The target is the energy transducer TonB from Hymenobacter, possibly a single domain of it.

Target sequence: MPVYKDGGGEGLMRFIAANTRYPAGHHESGKVFISFVITETGKVTAVYLQRGLGKPFDEEAVRVVKLLGDFTPYVERGIPSKISYTVPVFFPPKRK

Starting nanobody, numbered sequentially along the chain: EVQLVESGGGLVQAGGSLRLSCVASGITVEKHIMAWYRQPPGNERDWVATIFGEDTLYADSVKGRFTVSRDNAKNTLYLQMNSLEPEDTATYYCWDQDNFIWGQGTLVTVSS

Every structure here is computed, and every effect on binding is a prediction from the modelled interface, not a measurement.

The first step is p.Trp95Leu, in the binder's CDR3, and the modelled interface improves. Tryptophan packs against target Tyr85, and leucine keeps that contact with a much smaller side chain. The bulky indole seems unnecessary here, though the contacts do not show why leucine does better. This variant becomes the working design.

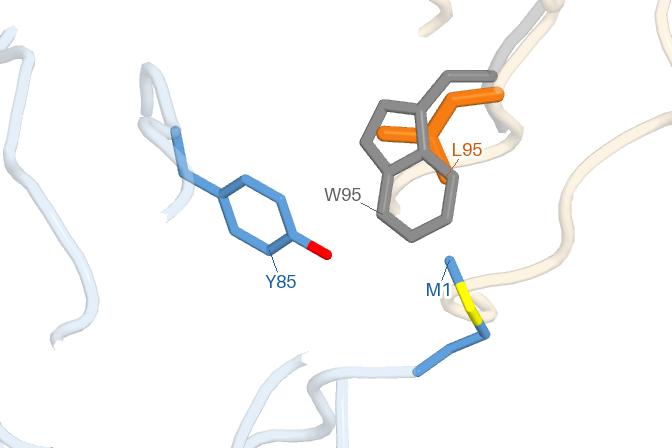
Close-up of p.Trp95Leu by target Met1 and Tyr85, with the old side chain gray, the new one orange and target residues blue. The close-ups each come from a single predicted structure, whose polar contacts are dashed; the description keeps to bonds found in a majority of the models.

Next, p.Asp55Asn in CDR2 is paired with p.Phe100Tyr in CDR3, and the design ranks far lower. In the working design, Asp55 forms salt bridges with target Lys31 and Arg51 and rests on target Phe33. Binder Phe100 lies against the target's Pro2, Val3, Tyr4, Gly8, Phe71 and Tyr85. The variant cannot be placed reliably on the target. Losing the negative charge is a plausible cause, but this step cannot separate the mutations.

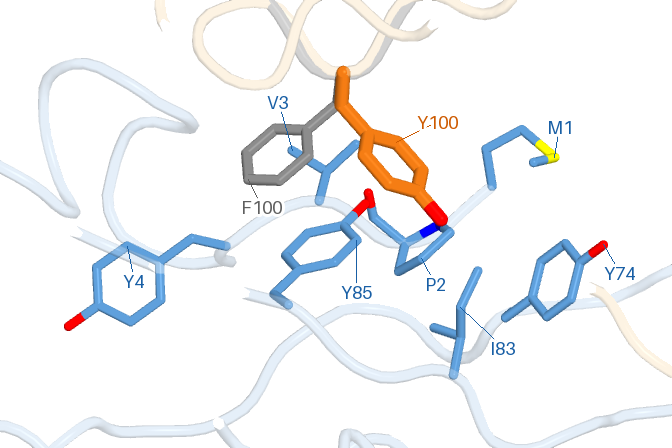
p.Phe100Tyr laid onto the earlier pose, near target Pro2, Val3, Tyr4 and Tyr85.

Combining p.Thr50Ser in CDR2 with p.Phe100Tyr gives a poorer predicted binder. Thr50 only grazes target Thr86, and serine has no consistent partner. Tyr100 gains target Met1 and Gly9, including a hydrogen bond to the Gly9 backbone, but leaves Tyr4 and Phe71. The new hydrogen bond is not enough to carry the pair, and either mutation could be responsible.

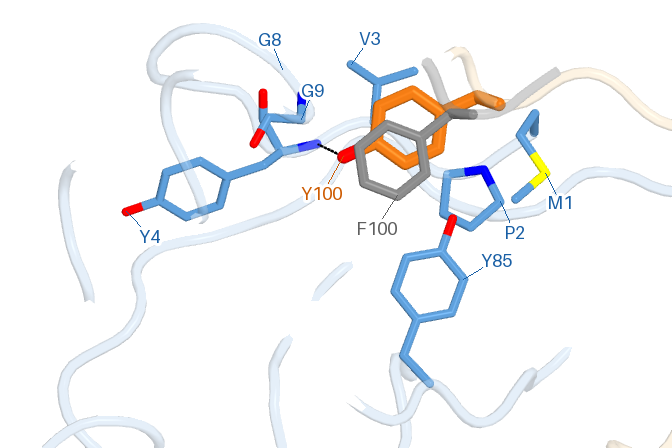
p.Phe100Tyr among target Met1, Pro2, Val3, Gly8, Gly9 and Tyr85.

With p.Leu57Phe, in CDR2, the modelled interface deteriorates sharply. Leucine sits against target Phe33 and Arg51, and phenylalanine keeps both while adding Gln50. Elsewhere, though, binder Trp47 loses target Gln50 and binder Phe100 loses target Tyr4. The rigid ring may fit this site poorly enough to shift the whole nanobody.

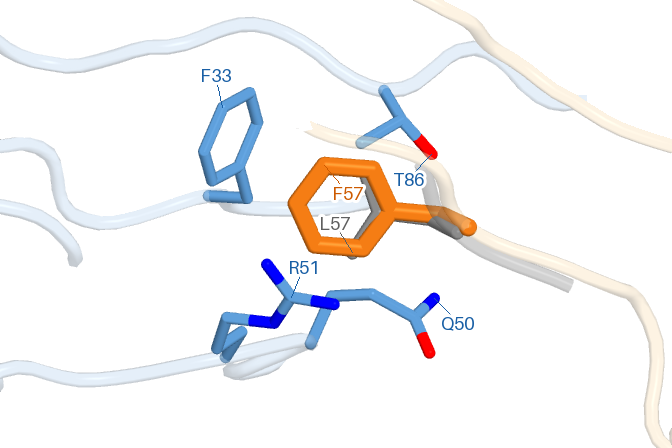
p.Leu57Phe beside target Phe33, Gln50 and Arg51.

The mutation p.Asp55Trp also ranks far lower, and no trustworthy pose emerges. An indole could in principle stack on target Phe33 or a cationic side chain, but it cannot replace the salt bridges to target Lys31 and Arg51. Lost charge and added bulk may both contribute.

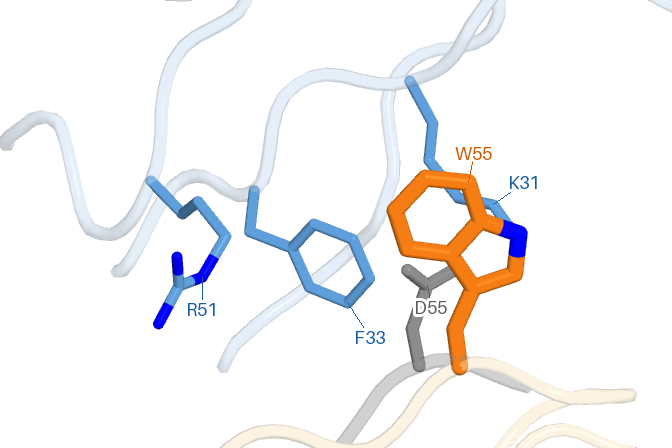
p.Asp55Trp with target Lys31, Phe33 and Arg51.

Together, p.Leu57Met and the CDR3 mutation p.Asp98Thr make a much poorer predicted binder. Methionine retains leucine's partners, target Phe33 and Arg51. Asp98 has a backbone-to-backbone hydrogen bond with target Gly9, whereas threonine only brushes Gly9 and Glu10. Binder Phe52 also slips off target Phe33, and binder Phe100 off target Pro2 and Tyr4, so the disturbance reaches both loops.

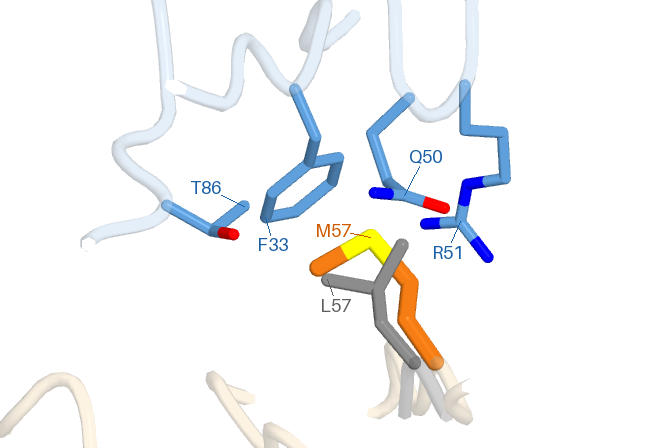
p.Leu57Met next to target Phe33, Gln50 and Arg51.

On its own, p.Asp98Ser leaves the ranking essentially unchanged, and the working design stays. Serine also gives up the backbone hydrogen bond, remaining only in light contact with target Gly9. That bond appears dispensable, which casts suspicion on Met57 in the previous step, although threonine and serine need not behave alike.

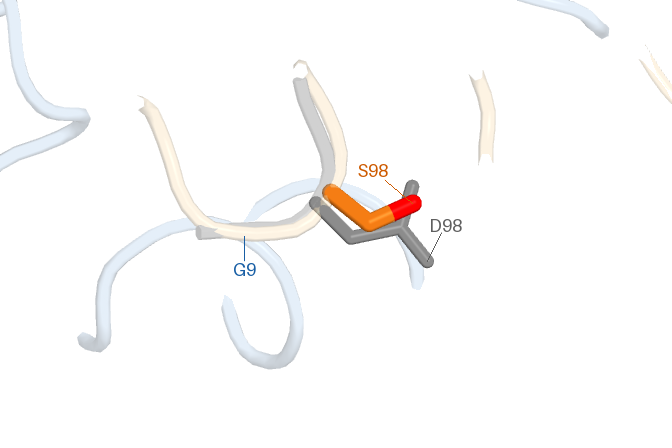
p.Asp98Ser near target Gly9.

When p.Phe52Asp is made in CDR2, the modelled interface deteriorates. The phenyl ring lies on a patch formed by target Lys31, Phe33, Pro88 and Phe90. Aspartate trades all that packing for a salt bridge to Lys31, and the framework shifts, with binder Tyr37 leaving target Ile83 and Ser84 for the Thr86 backbone. An exposed ion pair is probably poor compensation for uncovering a hydrophobic patch.

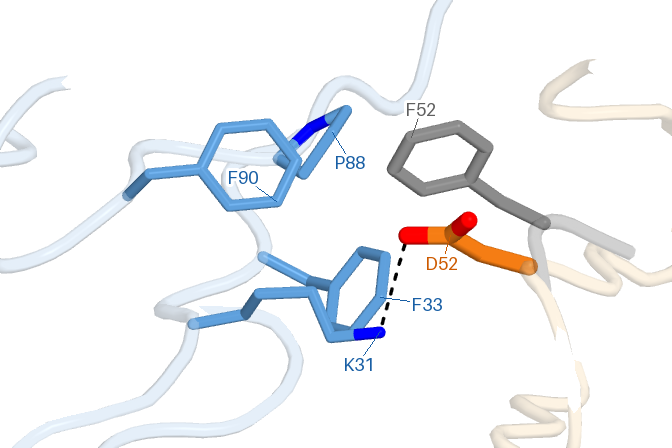
p.Phe52Asp with target Lys31, Phe33, Pro88 and Phe90.

The next step, p.Asp55Met, yields a far poorer predicted binder with no dependable placement. Methionine is flexible and slimmer than tryptophan, yet equally unable to pair with target Lys31 and Arg51. This points more to the missing carboxylate than to bulk alone.

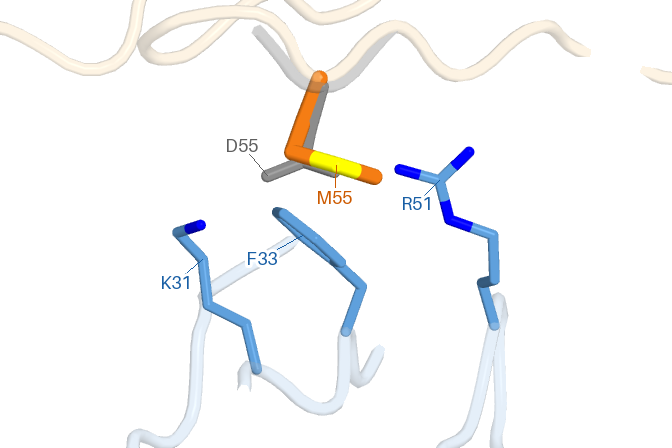
p.Asp55Met laid onto the earlier pose, by target Lys31, Phe33 and Arg51.

The pair p.Leu57Thr and p.Phe100Val ranks much lower. Both put short, beta-branched side chains where larger hydrophobic ones meet the target, at Phe33 and Arg51 in the first case and around the N-terminal segment in the second. The pose is too uncertain to read new contacts or divide the blame.

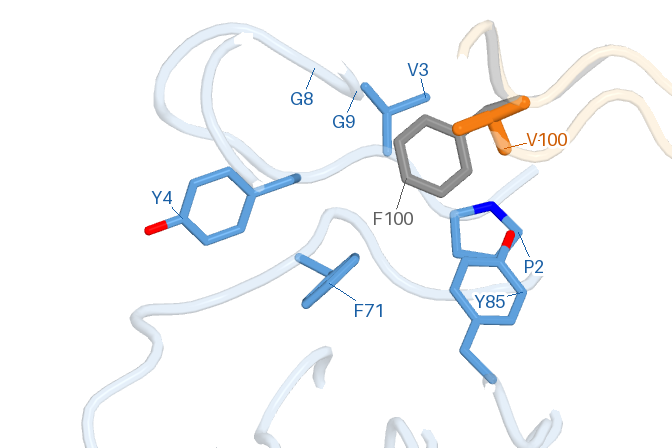
p.Phe100Val laid onto the earlier pose, near target Pro2, Val3, Tyr4, Phe71 and Tyr85.

With p.Phe52Glu and its CDR2 neighbour p.Thr56Ala, the design ranks lower. Glutamate makes a salt bridge and a backbone hydrogen bond with target Lys31 and still reaches Phe90, but it abandons Phe33 and Pro88. Alanine loses the backbone hydrogen bond that Thr56 makes to target Arg51. Either loss could matter, though the result agrees with p.Phe52Asp in disfavoring an acid here.

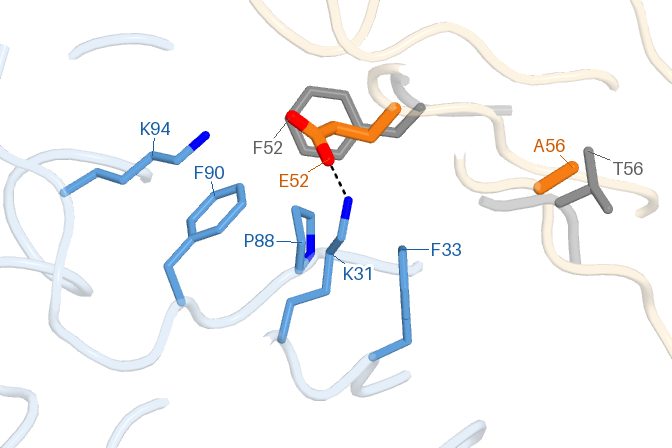
p.Phe52Glu and p.Thr56Ala, with target Lys31, Phe33, Pro88 and Phe90.

For p.Phe52Met with p.Phe100Val, the modelled interface deteriorates. Methionine preserves the ring's contacts with target Lys31, Phe33, Pro88 and Phe90, while valine reaches only target Met1 and Val3. The visible loss is at binder position 100, but keeping the same partners does not prove that methionine packs as well as phenylalanine.

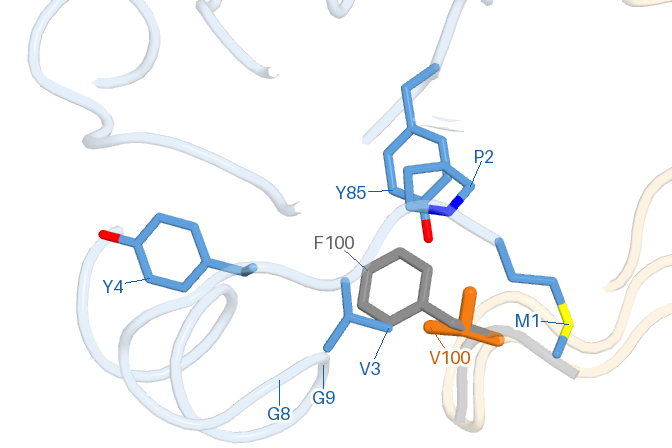
p.Phe100Val among target Met1, Pro2, Val3, Tyr4 and Tyr85.

In CDR3, p.Gln97Met makes no appreciable difference to the ranking and is not kept. Glutamine donates a hydrogen bond to the backbone of target Thr86, whereas methionine packs against target Leu12, Tyr85 and Val87. New contacts also appear with target Lys96, while binder Phe52 loses target Phe33. The gains and losses seem to cancel.

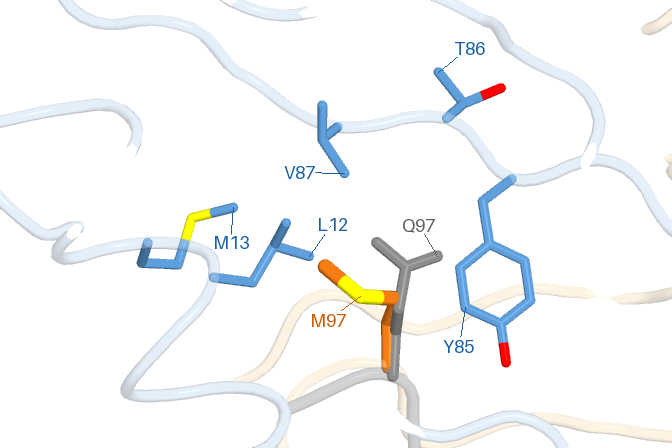
p.Gln97Met with target Leu12, Tyr85, Thr86 and Val87.

Applying the reversion p.Leu95Trp alongside p.Phe100Val produces a poorer predicted binder. Tryptophan touches target Ile83 as well as Tyr85, and valine meets target Met1, Pro2 and Tyr74. In the framework, binder Tyr37 loses target Ile83 and binder Gln39 loses its hydrogen bond to target Glu76. The direction matches the first step's preference for leucine, so valine's share is unclear.

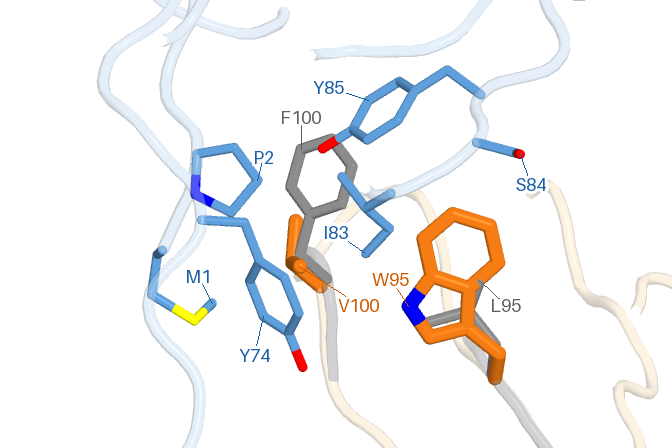
p.Leu95Trp and p.Phe100Val near target Met1, Tyr74, Ile83 and Tyr85, with the old binder laid onto the new pose.

Then come p.Ile33Met in CDR1 and p.Phe100Lys, and the modelled interface improves. Isoleucine touches only target Pro88, while the longer methionine extends to target Phe33 and Thr86 too. Lysine lies against target Met1 and Val3, presumably using its aliphatic stem. Binder Leu95 gains target Met1, and binder Trp102 gains target Tyr74. Better coverage of the target's strands is an attractive explanation, but neither mutation is isolated. Both enter the working design, so an aromatic ring at position 100 is not essential.

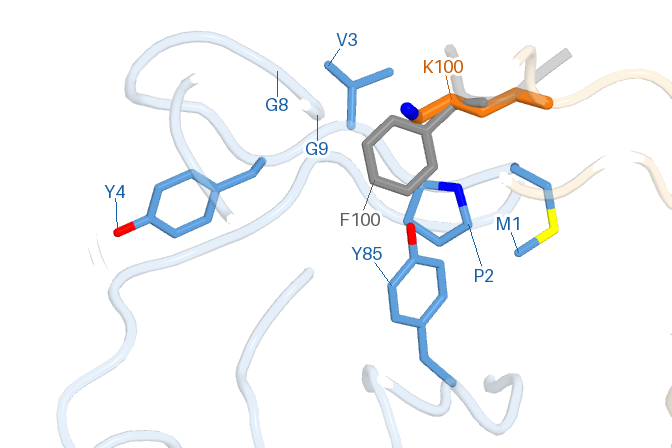
p.Phe100Lys by target Met1, Pro2, Val3 and Tyr85.

Adding p.Gly53Asp in CDR2 and p.Lys100Arg gives a better predicted binder, and both are carried forward. Glycine has no lasting target contact, whereas aspartate forms a salt bridge with target Lys31. Arginine keeps lysine's contacts with target Met1 and Val3. The salt bridge is the likelier contributor, though untested alone. Unlike the acids at position 52, this one reaches Lys31 without sacrificing the phenyl ring.

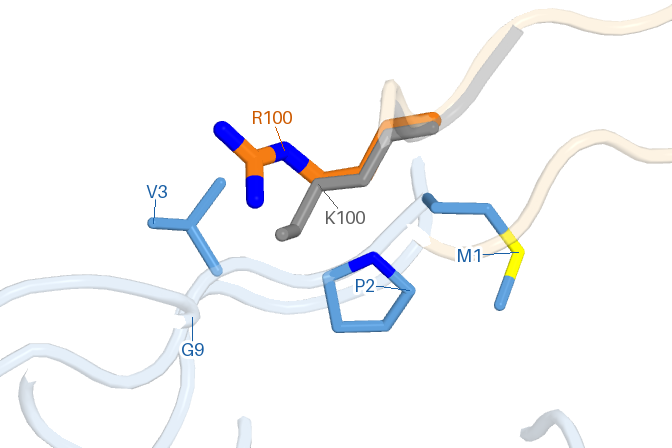
p.Lys100Arg beside target Met1, Pro2, Val3 and Gly9.

Tested alone on this working design, p.Asp55Asn ranks far lower and has no convincing pose. Asparagine is almost the same size and shape as aspartate, so this is the cleanest evidence that the charge facing target Lys31 and Arg51 matters. The nearby binder Asp53 evidently cannot stand in for it.

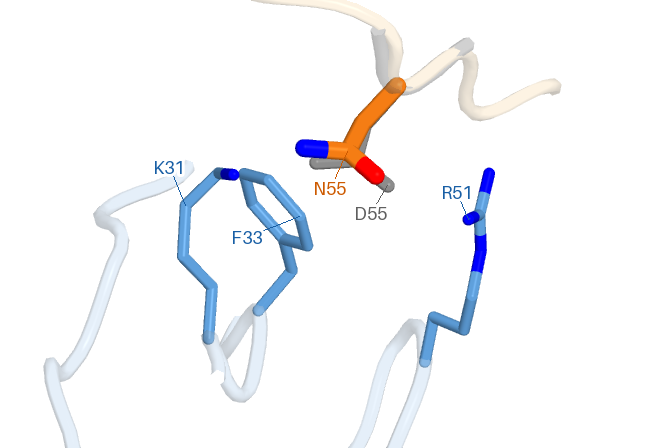
p.Asp55Asn laid onto the earlier pose, with target Lys31, Phe33 and Arg51.

After p.Met33Val and the CDR2 mutation p.Tyr58His, the modelled interface deteriorates. Methionine in the working design packs on target Thr86 and Pro88, while valine scarcely reaches Pro88. Tyrosine and histidine both just skim target Gln50. The shortened side chain at binder position 33 is therefore the more probable cause.

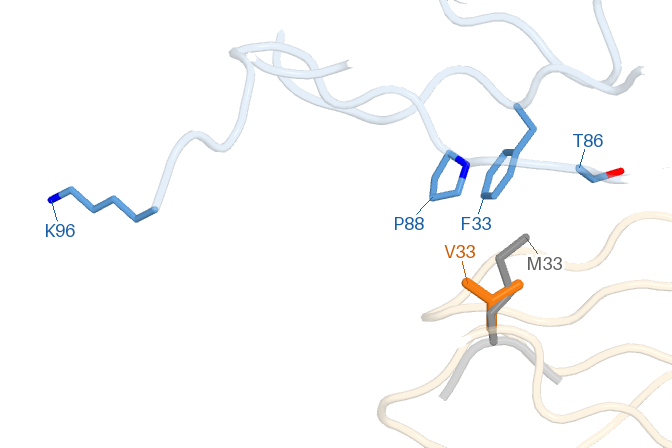
p.Met33Val near target Phe33, Thr86 and Pro88.

The combination of p.Leu57Arg and p.Tyr58Phe is a much poorer predicted binder, without a credible pose. Leu57 now packs on target Phe33, Gln50 and Arg51, so arginine would bring a positive charge up against an already basic patch. That seems more disruptive than removing a hydroxyl from the peripheral Tyr58, although the two are not separated.

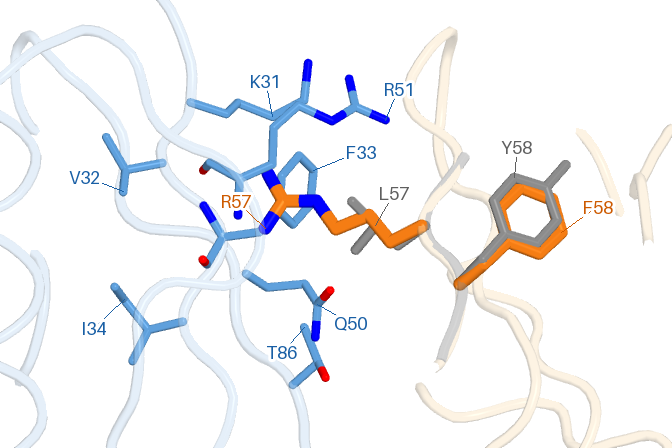
p.Leu57Arg and p.Tyr58Phe laid onto the earlier pose, by target Lys31, Phe33, Gln50 and Arg51.

The best design overall carries p.Ile33Met, p.Gly53Asp, p.Trp95Leu and p.Phe100Arg. It ranks far higher than the starting nanobody, and its interface is predicted with confidence.

Final sequence: EVQLVESGGGLVQAGGSLRLSCVASGITVEKHMMAWYRQPPGNERDWVATIFDEDTLYADSVKGRFTVSRDNAKNTLYLQMNSLEPEDTATYYCLDQDNRIWGQGTLVTVSS

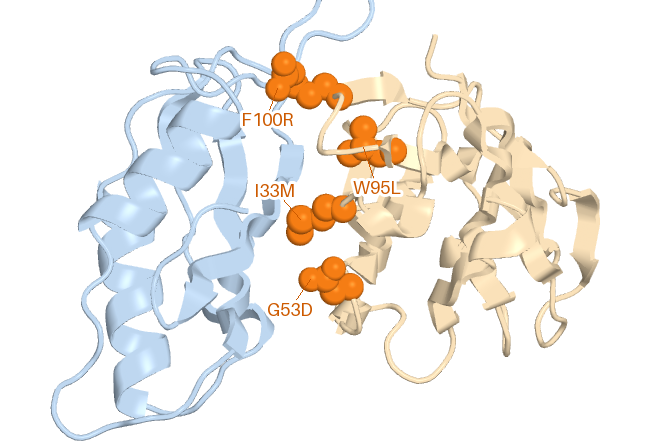
The whole final complex, with the target pale blue, the binder pale orange and side chains that differ from the start as orange spheres.

For this target, the predictions favor a CDR2 that combines negative charge with well-fitted hydrophobic packing. Binder Asp55, bridging target Lys31 and Arg51, is the clearest requirement, and Asp53 plausibly reinforces it. Leu57 suits the surface at target Phe33 and Arg51, since every variant replacing it ranks far lower. Phe52 covers target Phe33, Pro88 and Phe90, and the long, flexible Met33 appears preferable to a beta-branched residue over target Thr86 and Pro88.

In CDR3, leucine is favored over tryptophan at position 95. Lysine or arginine at 100 fits the higher-ranking designs, lying along target Met1 and Val3, while positions 97 and 98 each tolerate a substitution. Binder framework residues Tyr37, Gln39, Arg45 and Trp102 meet the target around Tyr74, Glu76, Ile83 and Ser84, but their importance is untested.

The predictions argue against neutralizing binder position 55, enlarging or charging 57, and exchanging the ring at 52 for an acid. New charge seems best placed where it adds a salt bridge and leaves existing packing intact.